Substitutions in a minibinder against Cylas formicarius odorant binding protein 35

Target, odorant binding protein 35: MKYIIVLAATLAYATGAPVYTQEILDVHFACQNITEYFVPQTVFAQLEFQKVPPSDVDIPDNFDDHMFCMYSGLGFESDSGELDLAVAADKLKTLFVDPNNSAAIVSECAAPTQGLQDPVEVAGIFYFCTLPLYA

Starting minibinder, 76 residues: SLEDEEAEEYADFAEEYLEEFAAKTGNKAALEHFRKFRANGGKLSSLAEDRSDLTEQEAQHLEFFALMVESFQQQQ

Predicted complex (target, then binder):
């Protein structure tokens, strides 16, 4: 498993396609199993695989709730909306075009969330800020 | 081509996830559907219409991975 993840990460750098770690997949599917966090998979496909601009995607009202479930499940967002930048950078780096930039990306996208106390709003702002930098 | 090899690597990775799920749970239906999907060219139209043998969790796995494979095949 560890060697497969490393190989897939290397492949993503070559292709420019995001690499979803097993942890990300596990958390995604766990969140999808919770009715209030369920988002049709076509929404993720449009945003992340097909690179459809968010303004052209019919994003459901609970999308940010799903992302909060994700970031909490990955261990980097608290119930008060605080982001652990080191953990976020580590967990998300294989999704980005340049994984070596993950710390800078996470720092830049956390900045507009500072002072916000709604963790769902924090998750949504952070997701859409990082999304253009996905491979 | 290099692009075909890369799409196959993602399909292999998705299949490994489904294999691990099947090994842990005993539920093989999503894995079998995904293998047929790959054998039929990785198009969503090749998924069987009757997927009633899938658990809800397996339906989510299959849909996500099938969308991933089809999307990466067509974007290049």
């Amino acid at each position: 498993m560890k060697y497969i993840i490393v190989l897939a990460a290397t492949l993503a750098y070559a292709t420019g396609a995001p690499v979803y770690t097993q942890e990300i997949l596990d958390v995604h599917f766990a969140c999808q199993n919770i009715t209030e966090y369920f988002v049709p998979q076509t929404v993720f496909a449009q945003l992340e695989f097909q690179k459809v601009p968010p303004s052209d995607v019919d994003i459901p009202d609970n999308f940010d709730d799903h992302m909060f479930c994700m970031y909490s499940g990955l261990g980097f967002e608290s119930d008060s909306g605080e982001l652990d930048l080191a953990v976020a950078a580590d967990k998300l780096k294989t999704l980005f075009v340049d994984p070596n930039n993950s710390a800078a990306i996470v720092s830049e996208c956390a900045a507009p969330t500072q002072g916000l106390q709604d963790p769902v709003e924090v998750a949504g702002i952070f997701y859409f800020c990082t999304l253009p930098l996905y491979a | 081509s290099l692009e075909d090899e890369e799409a196959e690597e993602y399909a292999d990775f998705a299949e490994e996830y489904l294999e691990e799920f099947a090994a842990k749970t005993g539920n093989k239906a999503a894995l079998e559907h995904f293998r047929k999907f790959r054998a039929n060219g990785g198009k969503l139209s090749s998924l069987a219409e009757d997927r009633s043998d899938l658990t809800e969790q397996e339906a989510q796995h299959l849909e996500f991975f099938a969308l991933m494979v089809e999307s990466f095949q067509q974007q290049q």

The site on the target combined a largely hydrophobic helical surface (L25, H28, F29, A45, F49), polar neighbours (Q22, D26, Q32, Q41, Q50) and a loop running from A14 to Y20. The binder faced it with helices 1 and 3. All structures and binding outcomes here were computed, not measured.

1. F64I/L67M changed helix 3, where F64 lay against target L25, H28, F29, Q41 and F49, and L67 against target Q41, T42 and A45. Predicted affinity was far lower, and the mutant could not be placed reliably. Replacing a broad ring with a smaller, branched side chain may have hollowed out the interface, though L67M could also have contributed.

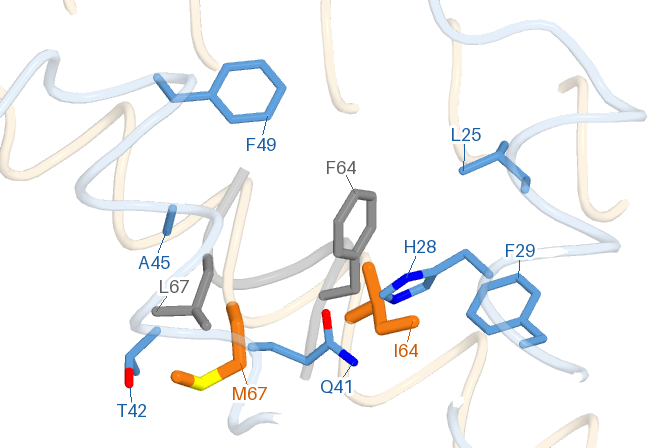
F64I/L67M near target L25, F29, Q41 and F49, with old side chains gray, new ones orange and target residues blue. These views use one predicted model apiece and draw its polar contacts as dashes; only those that persist from model to model count as bonds in the text.

2. E16D/E63D shortened two acidic residues: E16 grazed target I4, and E63 rested on target Q41. Predicted affinity was essentially unchanged. D16 brushed target L7 and D63 still reached Q41, so the extra length seemed dispensable.

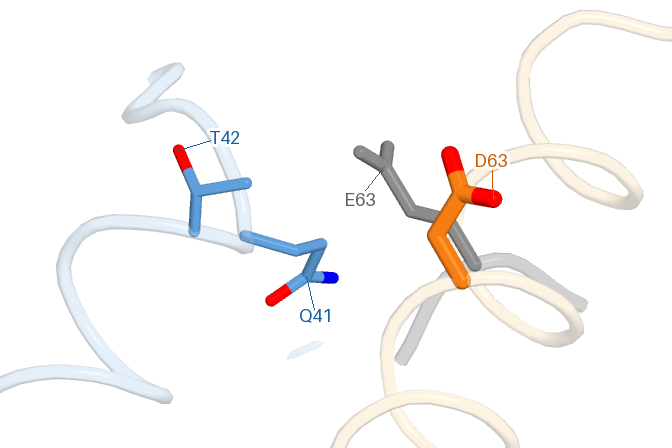
E63D beside target Q41 and T42.

3. In E3G/F72V, E3 had no lasting target contact, while F72 covered target A17, P18 and F49. This mutant was expected to be a stronger binder and became the parent sequence. G3 made no steady contact and V72 only skimmed A17, but binder F64 gained target Y20. Removing the ring may have let helix 3 settle better, although the substitutions were not separated.

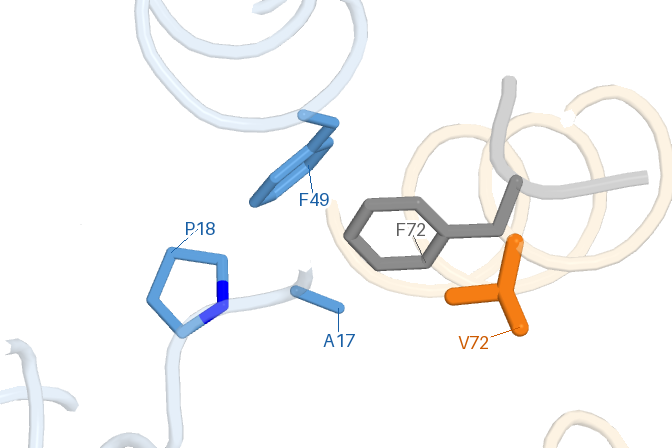
F72V with target A17, P18 and F49.

4. F13N/F64Y altered F13, which touched target I4 and L25, and F64, set among target Y20, L25, H28, F29, Q41 and F49. Predicted affinity stayed about level. N13 lost contact with the target, while Y64 kept its neighbours except Y20. The ring at binder position 13 was apparently not essential.

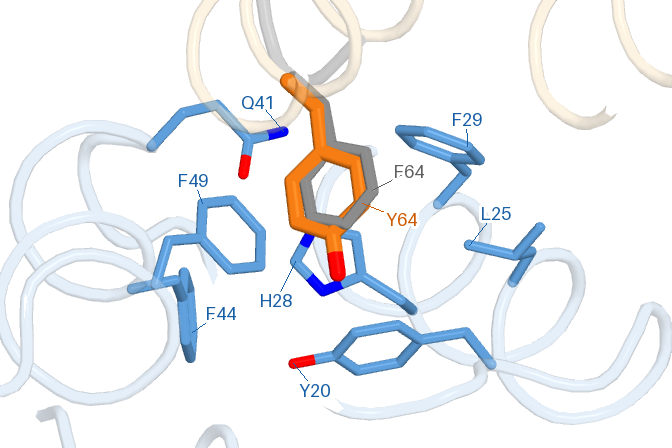
F64Y among target Y20, L25, H28, F29, Q41 and F49.

5. E6I/H61M replaced E6, lying on target T15, and H61, lying on target F29. Predicted affinity rose, and both substitutions entered the parent sequence. I6 touched T15 only lightly, M61 stayed on F29, and binder L67 gained target F49. Flexible, nonpolar methionine plausibly suited that aromatic surface better than histidine, but I6 may have shared the credit.

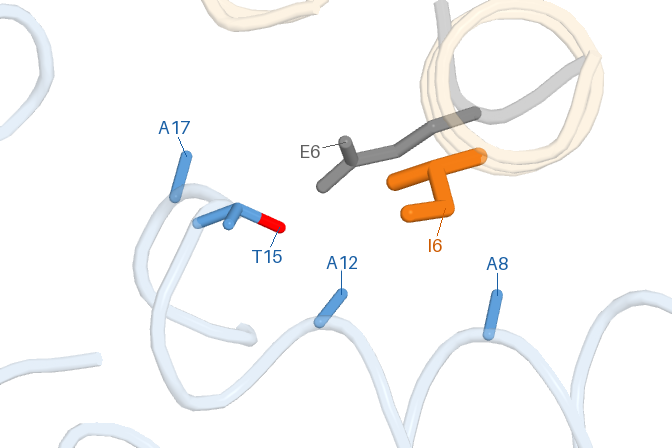
E6I near target A12, T15 and A17.

6. F64Y/V72F added a hydroxyl to the ring in the target's L25/F29/F49 patch and restored phenylalanine where V72 grazed target A17. A weaker binder was expected. F72 reached target P18 and F49, but Y64 lost target Y20, binder L67 lost F49, and binder Y10 lost its hydrogen bond to the A17 backbone. Bulk at position 72 may have disturbed neighbouring contacts.

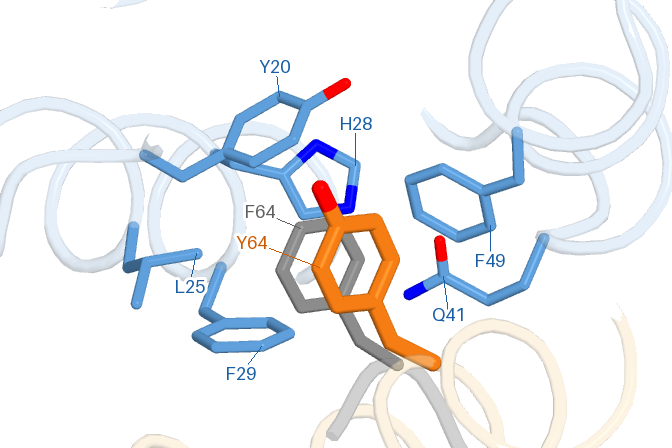
F64Y against target Y20, L25, F29 and F49.

7. E9G/F64Y paired the same substitution in that patch with one at E9, which had no persistent target contact. Predicted affinity fell. G9 stayed clear of the target, Y64 again lacked target Y20, and binder L67 lost target F49. Glycine may have destabilized helix 1, or the hydroxyl may have fitted this parent sequence poorly.

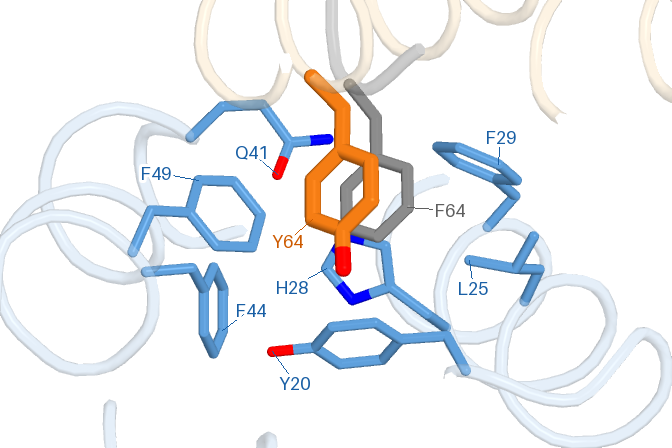
F64Y with target Y20, H28, F44 and F49.

8. Y10L/S71N changed two hydrogen-bonding residues. Y10 lay on target A17 and bonded to its backbone, while S71 touched target F49 and bonded to Q50. The mutant was expected to be a weaker binder. N71 kept both partners, whereas L10 left A17 for target L11. Losing tyrosine's hold on the loop was a plausible cause, though not an isolated one.

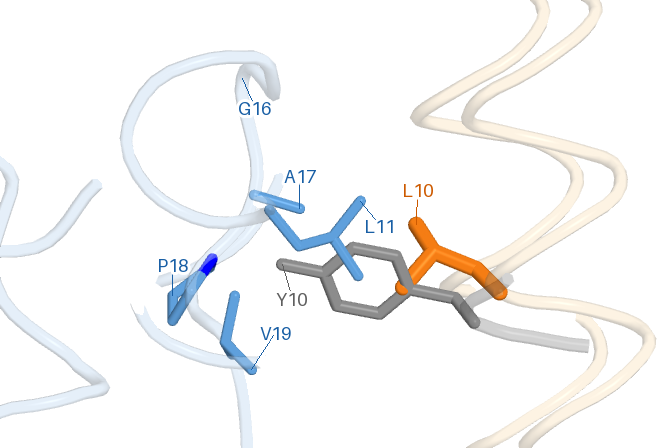
Y10L near target L11, A17 and P18.

9. Y10I/Q60F replaced Y10, on target A17, and Q60, which touched target F38 and hydrogen-bonded to Q32 and Q41. Predicted affinity was lower. The binder shifted, I10 hardly reached A17, and F60 spread over target F29, Q32, N33, F38 and Q41, keeping only its backbone bond to Q41. The added packing apparently could not offset the lost polar contacts and reduced loop coverage.

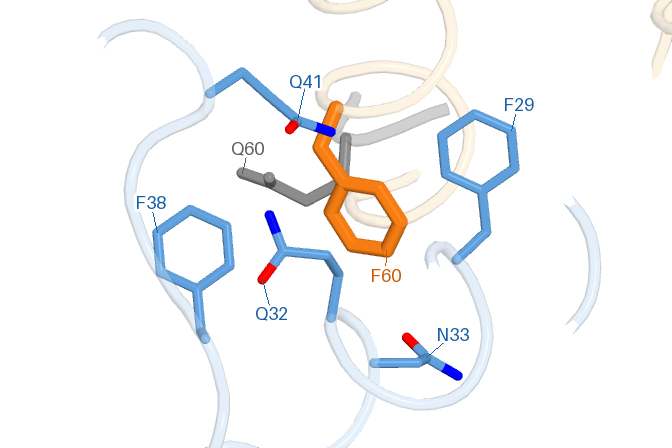
F60 replacing Q60 among target F29, Q32, N33, F38 and Q41.

10. F65A/S71F removed a ring from target L25 and F29 and added one where S71 met target F49 and Q50. A much weaker binder was expected. A65 lost contact, and F71 lay on target A17, F49 and Q50 without the serine's hydrogen bond. Binder F64 also lost target H28, and binder Q60 and Q75 lost backbone-mediated bonds. Uncovering the hydrophobic patch probably mattered, although F71 may also have been costly.

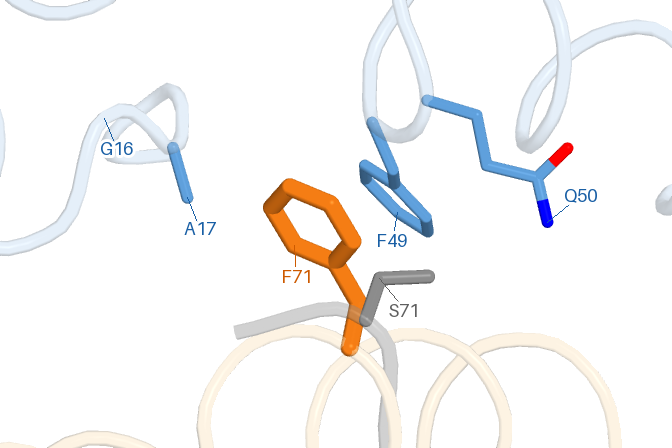
S71F beside target G16, A17, F49 and Q50.

11. M61W/S71N enlarged M61, on target F29, and again altered the S71 contact with target F49 and Q50. Predicted affinity dropped sharply. No dependable complex emerged. Since N71 had allowed one in mutant 8, crowding by W61 was the likelier explanation.

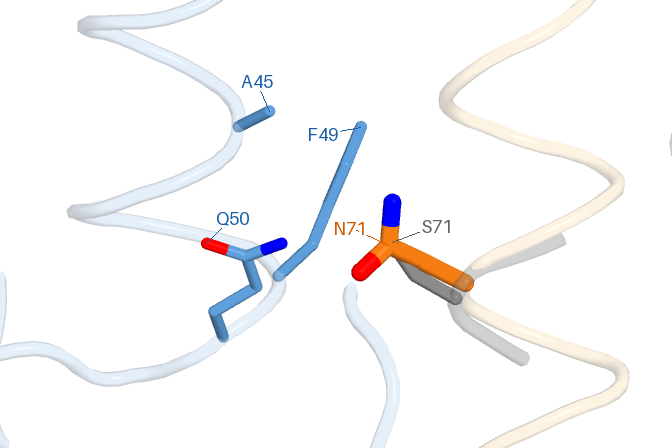
S71N near target A45, F49 and Q50.

12. F13M/S71W replaced F13, now resting on target L25, and S71, at target F49 and Q50. Predicted affinity was higher, making this the parent sequence. M13 reached target Y3. W71 lay against target G16, F49 and Q50 and hydrogen-bonded to the G16 and F49 backbones, while binder Q75 and Q76 engaged target G16 and T15. Tryptophan offers both a broad ring and an NH donor, which may have helped it bridge loop and helix, though M13's share was unresolved.

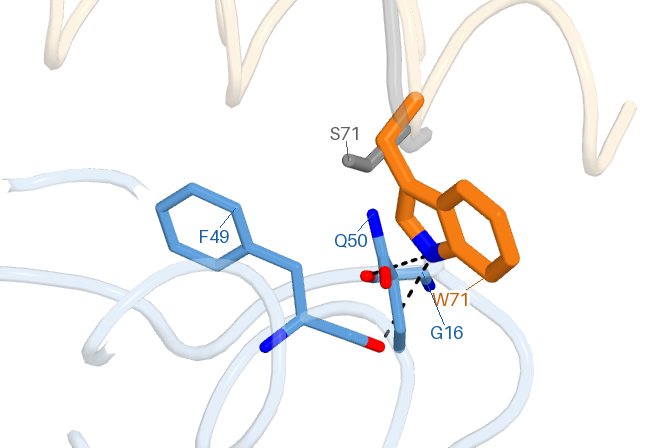
S71W with target G16, F49 and Q50.

13. E9R/F65R put arginines in place of E9, which brushed target I5, and F65, which covered target L25 and F29. The mutant was expected to be a far weaker binder. Its position on the target was uncertain. A charge would probably sit badly on that hydrophobic patch, and the result echoed mutant 10, which also lacked F65.

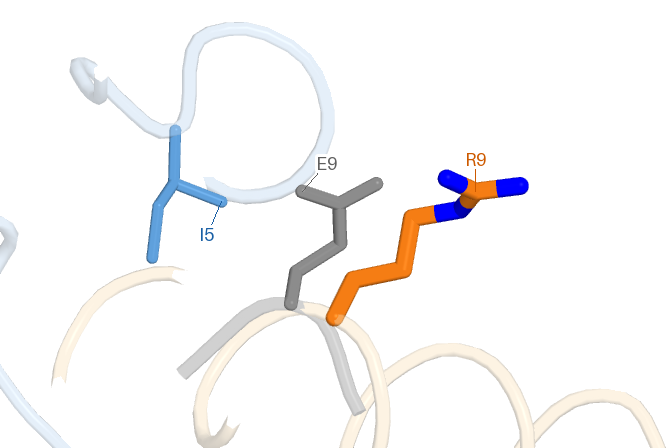
E9R near target I5, with the mutant laid onto the parent sequence's pose.

14. Y10F/E16K removed the hydroxyl of Y10, now hydrogen-bonded to target T15 and the A17 backbone, and reversed the charge of E16, which grazed target K2. Predicted affinity hardly moved. F10 stayed on A17 without those bonds, and K16 made no steady contact. Alongside mutants 8 and 9, this suggested that the ring mattered more than its hydroxyl.

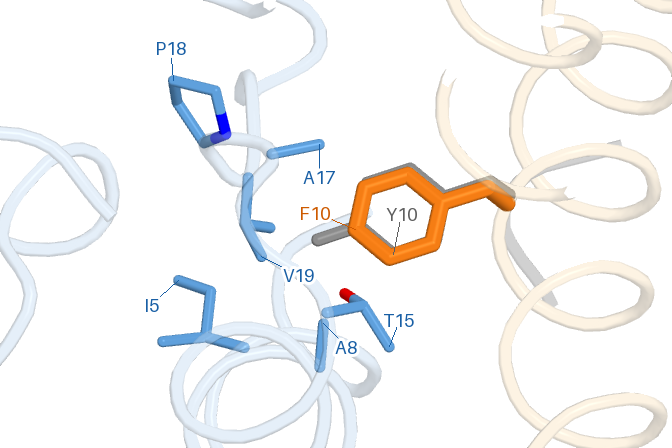
Y10F near target T15, A17 and P18.

15. E20M/Q75H changed E20, which formed a salt bridge with target K2 and a hydrogen bond with Q22, and Q75, which touched target G16. The mutant was expected to bind about as well as the parent sequence. M20 rested on Q22, H75 skimmed target T15, and binder W71 lost G16. Neither the salt bridge nor the G16 contacts appeared essential.

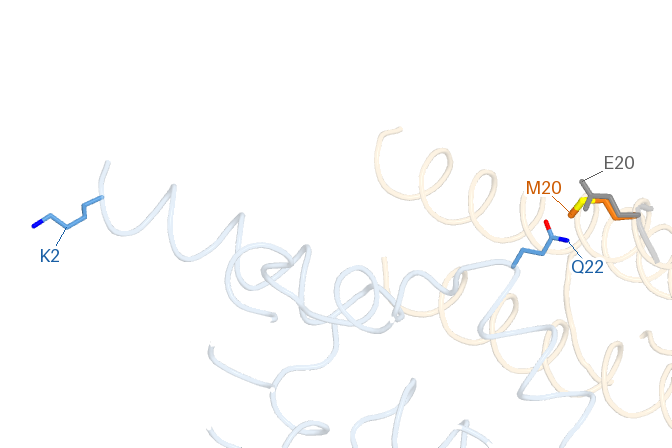
E20M beside target K2 and Q22.

16. Q57K/L67V altered Q57, in slight contact with target F29, and L67, on target Q41, T42 and A45. Predicted affinity declined. K57 settled on F29, but V67 traded leucine's partners for target F49, and binder F64 lost target H28. Valine's shorter reach and lower helix propensity were plausible causes, although K57 was not tested alone.

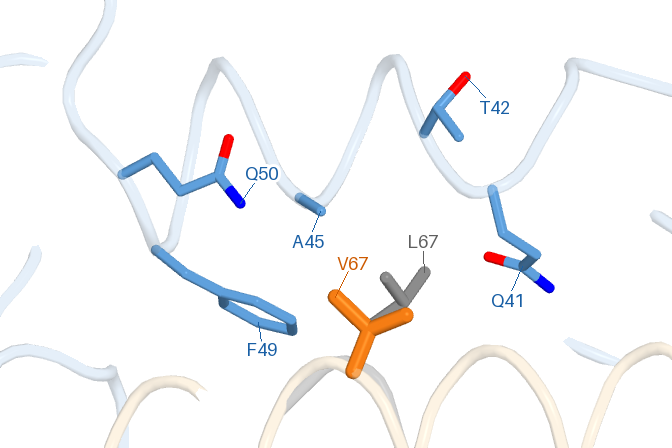
L67V among target Q41, T42, A45 and F49.

The best design was mutant 12, carrying E3G/E6I/F13M/H61M/S71W/F72V, and its predicted affinity was far higher than the starting design's.

Final sequence: SLGDEIAEEYADMAEEYLEEFAAKTGNKAALEHFRKFRANGGKLSSLAEDRSDLTEQEAQMLEFFALMVEWVQQQQ

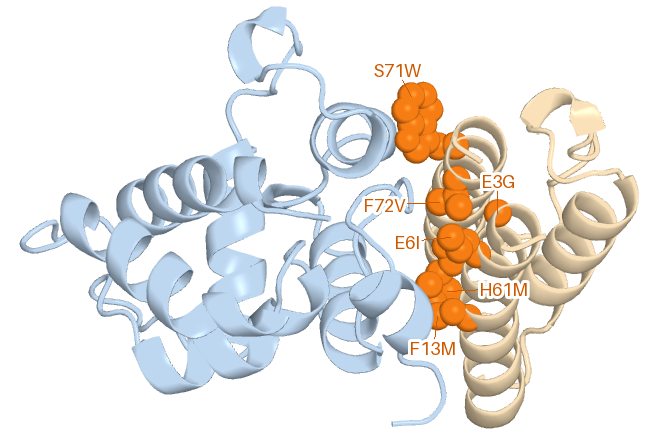
The final complex, with the target pale blue, the binder pale orange and side chains differing from the start as orange spheres.

Overall, the predictions favored a hydrophobic face on binder helix 3: F64 and F65 over target L25 and F29, M61 beside them, L67 reaching target A45, and M68 on target Y20 and F49. Around it, they favored polar Q60 at target Q32 and Q41, W71 at target F49 and Q50, a small residue at binder 72, and an aromatic ring at binder 10 against target A17. Binder Y17 also met target L25, F29 and D26 but was never varied. Because substitutions came in pairs, these preferences remained inferences. The predictions argued against shrinking binder 64, 65 or 67, charging 65, crowding 61, or making 10 aliphatic.